Scientist: The target is a fimbrial chaperone from Escherichia, possibly a single domain of it: MSCRLQFRTRIKLFYRPAGLKGDIKSSPGELRFTRNGKQIKIDNPTVFNITFSDVFINGHEIEKSGMVPAKGSLNINLPAGVNSASQIKYNTINDFGSSGEYLTREIN

The starting binder is a nanobody: EVKLVESGGGLVQPGGSLRLSCAASGSLSNFLLVGWYRQTPGKQRDLVADINSGGGTNYGDSVKGRFTISRDNTKNTVYLQMNSLKPEDTAVYYCYGFSRSRRDYWGQGTQVTVSS

Predicted structure:
């Protein structure tokens, strides 16, 4: 462990074309989480790309969770040794590049 | 050190109502999420409801439409209004907080019993 680079903040600019329908403020809460073995599938039914800031499952922070594309999905790996994953706590990057409010969702 | 203390549990008939209170010894503004979990013997704690700093709420599927979470920041208290209670709502109810330092805080629990 002689060198560790931390890239903590990346400003994420979301272009929102005129005429897009839906409420961007409520879109992070519409994510759906399903467990498949050692992975969690994250489904985004909204028309907005959703980028995670912090993600916690069973008290463990999940690094580099990424972005869930509009109308798409993302898989993330559970940390080794995590046997119970019934809820996820997270927040996302808003339009201004800052972290939004925390949300809790069940993992089905 | 923040402490969470529940009150308002008890025995109630099916179809009845009960209001739980959770008093925090510190400021509720120190929490990113506050809410309620419940547990029956031999099972894990299940999310009942929580509320975030911005007032956004989330409910477990089995309680939607029947339970309402709220908070009063001036009293540092979180409330759970439980209506249309069913025997399956019988559990120990725990107040929960997820702090800005990303720590979990739990109350001691209060028993709710819905008996037919």
């Amino acid at each position: 462990m002689s060198c560790r680079l931390q890239f903590r903040t990346r400003i994420k600019l979301f272009y929102r074309p005129a005429g897009l329908k839906g409420d961007i403020k409520s879109s992070p809460g519409e994510l759906r989480f399903t467990r498949n073995g050692k992975q969690i599938k994250i489904d985004n039914p909204t028309v907005f790309n959703i980028t995670f800031s912090d993600v916690f499952i069973n008290g463990h922070e999940i690094e580099k969770s990424g972005m869930v594309p509009a109308k798409g999905s993302l898989n993330i790996n559970l940390p080794a040794g995590v046997n119970s994953a019934s809820q996820i706590k997270y927040n996302t990057i808003n339009d201004f590049g800052s972290s939004g409010e925390y949300l809790t969702r069940e993992i089905n | 050190e923040v402490k969470l203390v529940e009150s308002g549990g008890g025995l109630v008939q099916p179809g009845g109502s009960l209001r739980l209170s959770c008093a925090a010894s510190g400021s509720l503004s120190n929490f990113l999420l506050v809410g309620w979990y419940r547990q029956t013997p031999g099972k894990q704690r299940d999310l009942v409801a929580d509320i975030n700093s911005g007032g956004g709420t989330n409910y477990g599927d089995s309680v939607k439409g029947r339970f309402t979470i709220s908070r009063d920041n001036t009293k540092n208290t979180v409330y759970l209004q439980m209506n249309s209670l069913k025997p399956e709502d019988t559990a120990v109810y725990y107040c929960y907080g997820f702090s800005r330092s990303r720590r979990d805080y739990w109350g001691q629990g209060t028993q709710v019993t819905v008996s037919s």

Where do they meet?

Colleague: On target strands bearing Asp54, Phe56, Gln87, Lys89 and Thr104, and on loop residues including Glu101 and Tyr102. The binder uses all three CDR loops and some framework, numbered sequentially here rather than by an antibody scheme. All the complexes are computed models, and the binding outcomes are predictions drawn from them, not measurements.

Scientist: Binder Phe98, in CDR3, rests against target Phe56, Lys89 and Tyr102. Does Phe98Gln make a better or a worse binder?

Colleague: A much worse one, by prediction. The design has no reliable docked arrangement, but a polar amide is probably a poor substitute for a ring among aromatic side chains and a lysine's hydrocarbon stem.

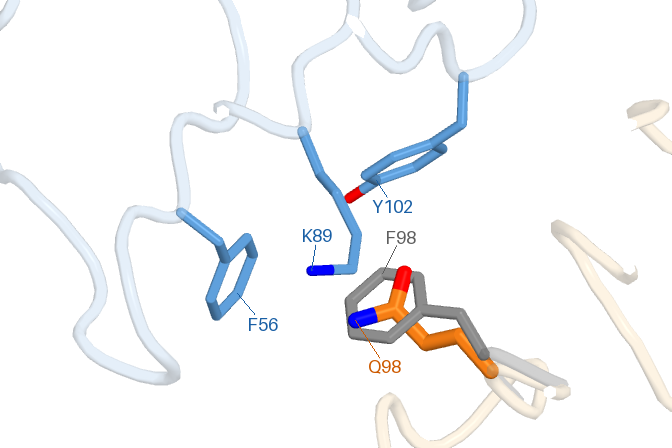
Phe98Gln is overlaid on the earlier pose, with the old side chain gray, the new one orange, and target Phe56, Lys89 and Tyr102 blue. Each close-up shows one of several predicted models, with close polar atoms joined by dashes; some don't hold up in repeat predictions, and the text doesn't count them.

Scientist: Binder Asn52, in CDR2, touches target Glu101 and hydrogen-bonds to the backbone of Tyr102. What is expected of Asn52Val relative to the baseline?

Colleague: Binding is likely to be severely impaired. No dependable placement emerges. Valine's side chain cannot form that hydrogen bond, which may explain the loss.

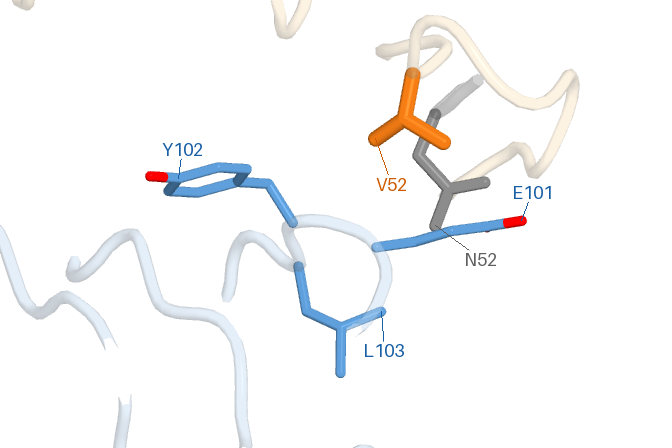
Asn52Val is shown with target Glu101, Tyr102 and Leu103.

Scientist: Binder Arg102, in CDR3, forms a salt bridge with target Asp54, leans on Phe56 and hydrogen-bonds to Tyr102. True or false: Arg102Lys weakens binding.

Colleague: False, it is predicted to strengthen binding, and this becomes the baseline. Lysine keeps those interactions and also lies against target Tyr102, while binder Gln44 gains a hydrogen bond to target Ser86. The slimmer side chain may fit better while supplying the same charge.

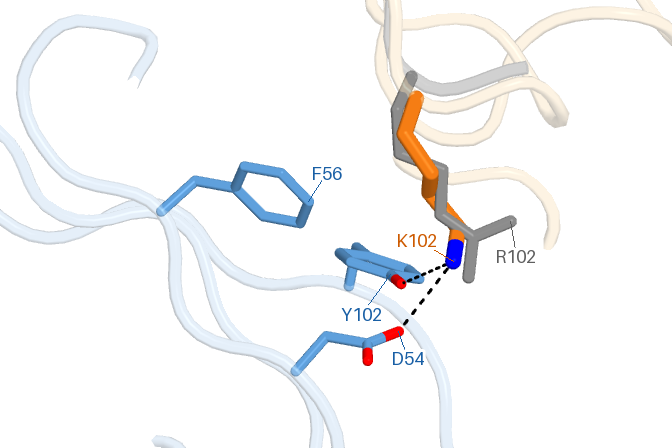
Arg102Lys is shown with target Asp54, Phe56 and Tyr102.

Scientist: Lys102Gly replaces that lysine, which meets target Asp54, Phe56 and Tyr102. Should the design keep, gain or lose binding?

Colleague: It is expected to lose a great deal. The binder docks differently, with the glycine only grazing target Asn58 and Gly59. Removing both charge and side chain probably releases an anchor.

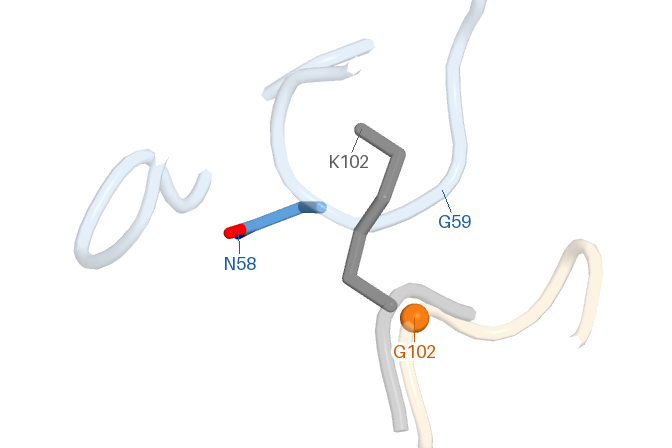
Lys102Gly is shown near target Asn58 and Gly59, with the old binder overlaid on the new pose.

Scientist: Binder Gly54, in CDR2, hydrogen-bonds through its backbone to target Glu101. Is the binder better or worse with Gly54Glu?

Colleague: Far worse, as modelled. The backbone bond disappears and the new glutamate presses against target Glu101, so repulsion between negative charges is the likely cause.

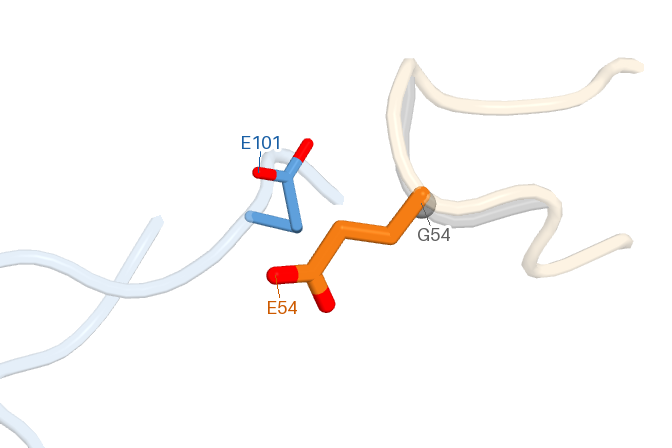
Gly54Glu is shown beside target Glu101.

Scientist: Binder Leu32, in CDR1, lies against target Tyr102. How should Leu32Phe compare with the baseline?

Colleague: Predicted binding is comparable, so leucine stays. Phenylalanine touches the same tyrosine. Elsewhere, binder Asp104 gains a salt bridge with target Lys89, while binder Lys102 loses its contacts with target Tyr102. Either hydrophobic side chain seems adequate here.

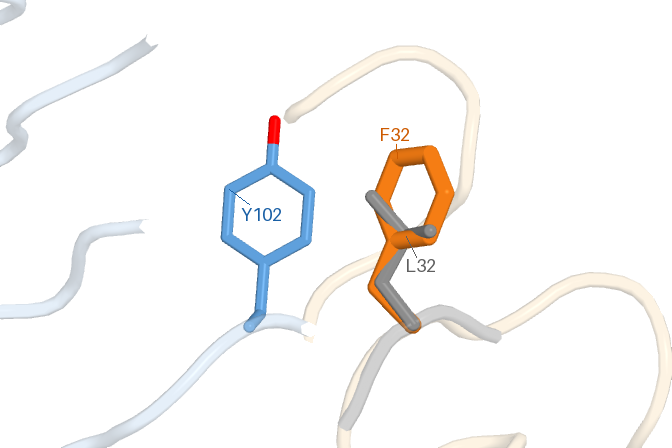
Leu32Phe is shown beside target Tyr102.

Scientist: Back to binder Phe98, amid target Phe56, Lys89 and Tyr102. True or false: Phe98Ser makes a weaker binder.

Colleague: True, it is predicted to be much weaker. The model finds no convincing complex. Small, polar serine presumably leaves the ring's space unfilled.

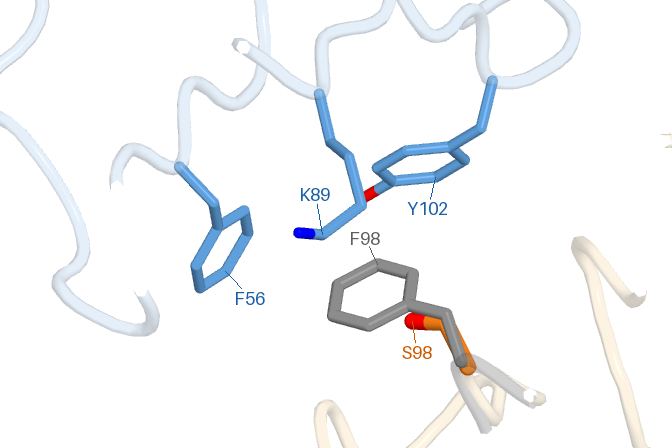
Phe98Ser is overlaid on the earlier pose, with target Phe56, Lys89 and Tyr102.

Scientist: Binder Tyr96, in CDR3, rests on target Lys89 and hydrogen-bonds to it. Is Tyr96Arg expected to keep, gain or lose binding?

Colleague: It is likely to lose heavily. Its position on the target is uncertain, but arginine would bring a positive charge toward that lysine while removing the ring that supports it.

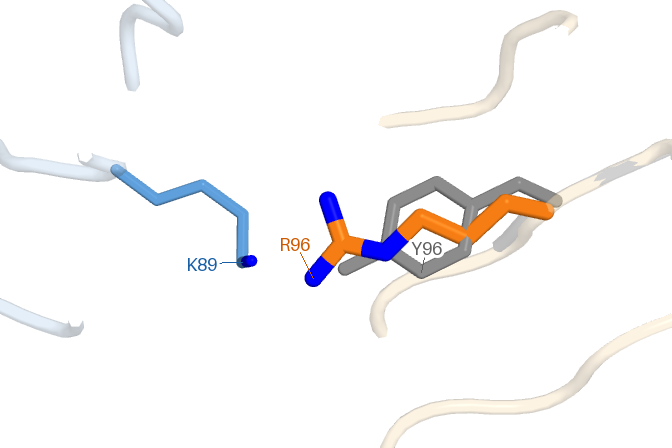
Tyr96Arg is overlaid on the earlier pose, beside target Lys89.

Scientist: Binder Leu33, in CDR1, touches target Lys89 and Tyr102. Does Leu33Trp give a better or a worse binder?

Colleague: A far worse one in the prediction, with no trustworthy pose. Tryptophan may simply be too bulky for the space that leucine occupies.

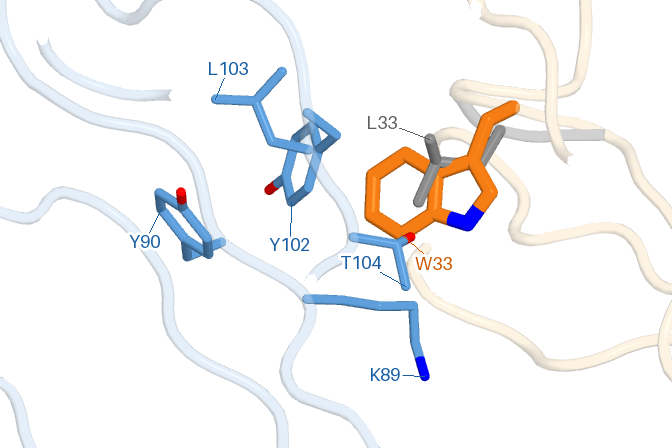
Leu33Trp is overlaid on the earlier pose, with target Lys89, Tyr90, Tyr102, Leu103 and Thr104.

Scientist: Binder Asn58, in CDR2, hydrogen-bonds to target Arg105 and the backbone of Thr104. What is the expected outcome of Asn58Thr?

Colleague: Binding is likely improved, and the change joins Arg102Lys in the baseline. Threonine keeps the bond to target Arg105, although the backbone bond is absent in this model. The contacts alone don't explain the gain; perhaps a compact, branched side chain steadies this stretch of the binder.

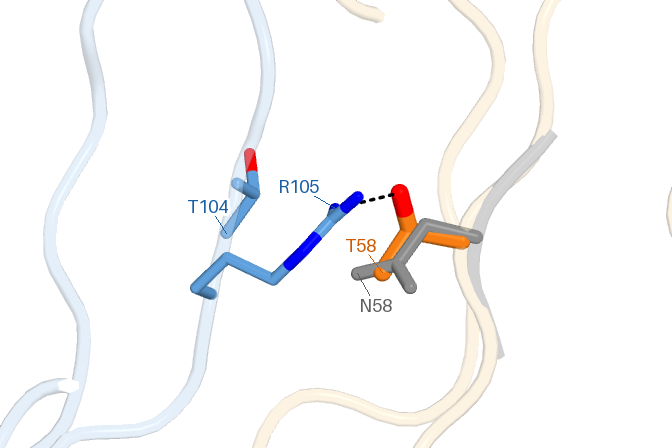
Asn58Thr is shown with target Thr104 and Arg105.

Scientist: Binder Thr58 now hydrogen-bonds to target Arg105. True or false: Thr58Asp weakens binding.

Colleague: True, computed binding is much weaker, even though aspartate forms a salt bridge with that arginine. Neutral asparagine and threonine both fare better, so the cost of stripping water from a charged group may outweigh the pairing.

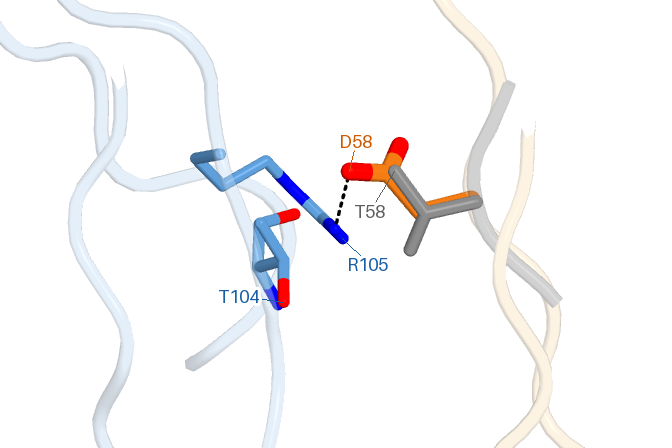
Thr58Asp is shown with target Thr104 and Arg105.

Scientist: Binder Thr57, also in CDR2, makes no lasting contact with the target. Should Thr57Ile keep, gain or lose binding?

Colleague: It is predicted to gain, and is carried into the baseline. Isoleucine has no consistent target contact either, and binder Lys102 loses its hydrogen bond and packing with target Tyr102. The contacts offer no explanation, though an indirect effect on CDR2's shape is possible.

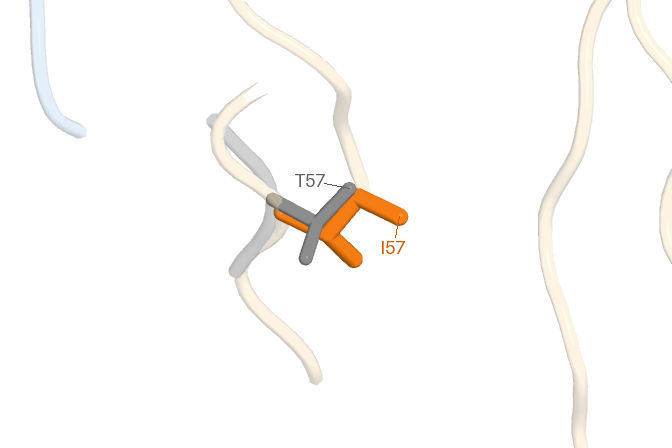
Thr57Ile is shown with no target residue near enough to draw.

Scientist: In this baseline, binder Asn52 still hydrogen-bonds to the backbone of target Tyr102. Does Asn52Lys make the binder better or worse?

Colleague: Much worse, by prediction, and no settled pose is found. Together with the valine result, this suggests that the position needs a short polar group placed to meet the target backbone.

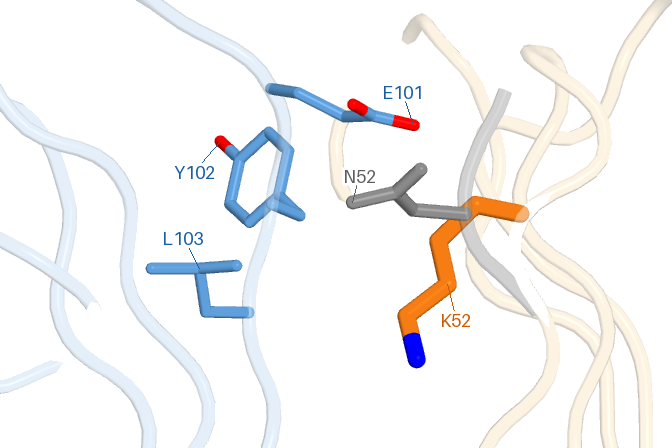
Asn52Lys is shown with target Glu101, Tyr102 and Leu103.

Scientist: Binder Tyr96 still lies against target Lys89 and hydrogen-bonds to it. What is expected of Tyr96Arg now that the binder carries Ile57 and Thr58?

Colleague: Binding is again likely to be greatly impaired, with no reliable placement. The CDR2 changes apparently cannot offset losing the ring and bringing like charges together.

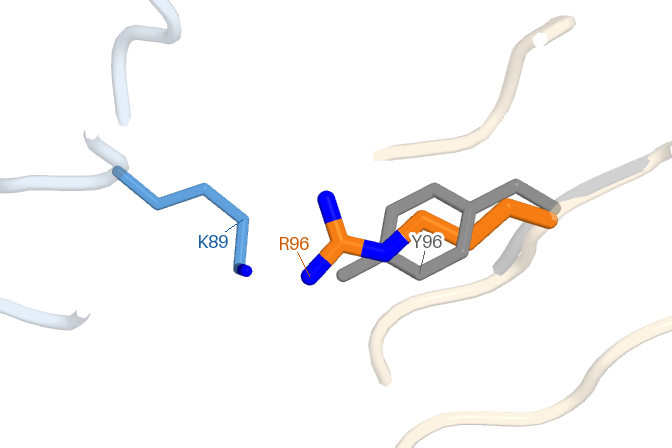
Tyr96Arg is overlaid on the earlier design's pose, next to target Lys89.

Scientist: Binder Phe98 remains against target Phe56, Lys89 and Tyr102. True or false: Phe98Leu makes a weaker binder.

Colleague: True, it is predicted to be weaker, though the drop is smaller than with glutamine or serine. Leucine reaches only target Tyr102. Target Lys89 loses its hydrogen bond with binder Tyr96 and the salt bridge it has with binder Asp104 in this baseline, and binder Leu47 leaves target Gln87. In exchange, binder Tyr37 hydrogen-bonds to target Lys89 and binder Asn52 touches target Glu101. Hydrophobicity seems to do only part of the ring's job.

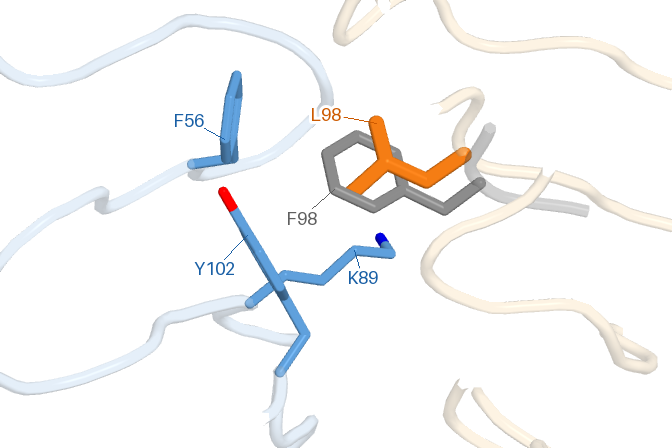
Phe98Leu is shown with target Phe56, Lys89 and Tyr102.

Scientist: Binder Lys102 pairs with target Asp54 and rests on Phe56. Is Lys102Val expected to keep, gain or lose binding?

Colleague: A large loss is expected, and the model cannot place the binder with confidence. Like glycine, valine lacks the reach and positive charge that probably let lysine and arginine hold target Asp54.

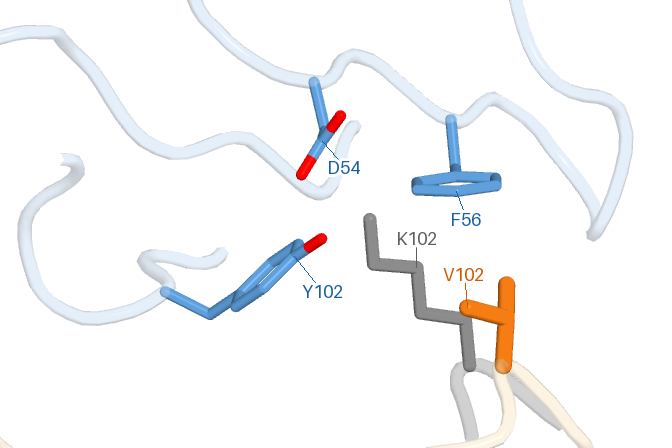
Lys102Val is shown with target Asp54, Phe56 and Tyr102.

Scientist: Phe98Tyr adds a hydroxyl to the binder ring that meets target Phe56, Lys89 and Tyr102. Is that a better or a worse binder?

Colleague: A far worse one, as computed. Tyrosine still touches target Lys89 and Tyr102, but both it and binder Lys102 are out of contact with target Phe56. There may be no comfortable room for the hydroxyl.

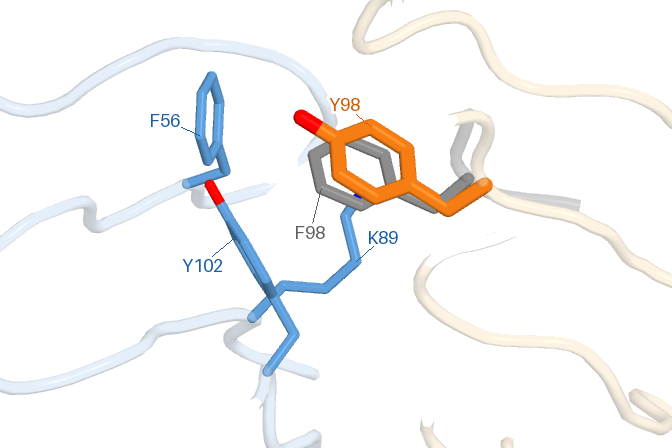
Phe98Tyr is shown with target Phe56, Lys89 and Tyr102.

Scientist: Which design is best overall?

Colleague: Thr57Ile/Asn58Thr/Arg102Lys, which is predicted to bind far better than the start and has a confidently modelled interface: EVKLVESGGGLVQPGGSLRLSCAASGSLSNFLLVGWYRQTPGKQRDLVADINSGGGITYGDSVKGRFTISRDNTKNTVYLQMNSLKPEDTAVYYCYGFSRSKRDYWGQGTQVTVSS

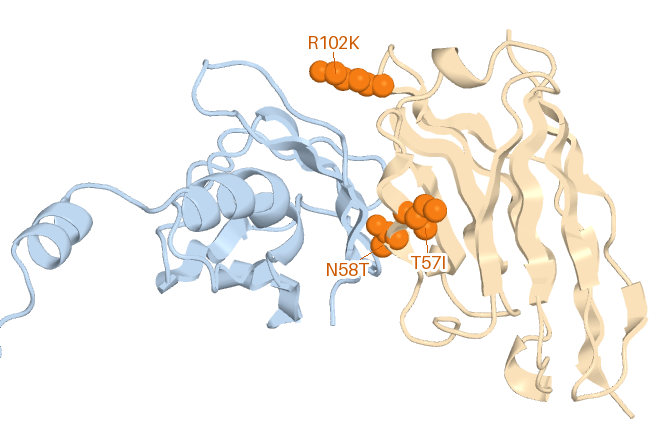
The whole final complex shows the target in pale blue and the binder in pale orange, with the Thr57Ile/Asn58Thr/Arg102Lys side chains as orange spheres.

Scientist: What does this target want from a binder?

Colleague: The predictions favor a closely fitted hydrophobic cluster against target Phe56, Lys89 and Tyr102. On the binder, that means phenylalanine at 98, where even leucine and tyrosine fall short, tyrosine at 96 and leucine at 33. Position 32 accepts leucine or phenylalanine. Alongside them, binder position 102 needs a long, positive side chain for target Asp54, with lysine preferred to arginine.

Along target Glu101 to Arg105, they favor small, neutral binder residues that can hydrogen-bond: Asn52, Gly54 through its backbone, and Thr58, which in the final model reaches both target Arg105 and the backbone of Thr104. Binder Ile57 helps for reasons that remain unclear. Framework residues such as Gln44 and Leu47 add contacts, though no change tests them.

The predictions argue against tryptophan's bulk at binder position 33, valine or lysine at 52, and like charges facing target Lys89 or Glu101. They also disfavor aspartate at binder position 58, where a new salt bridge still comes with much weaker predicted binding.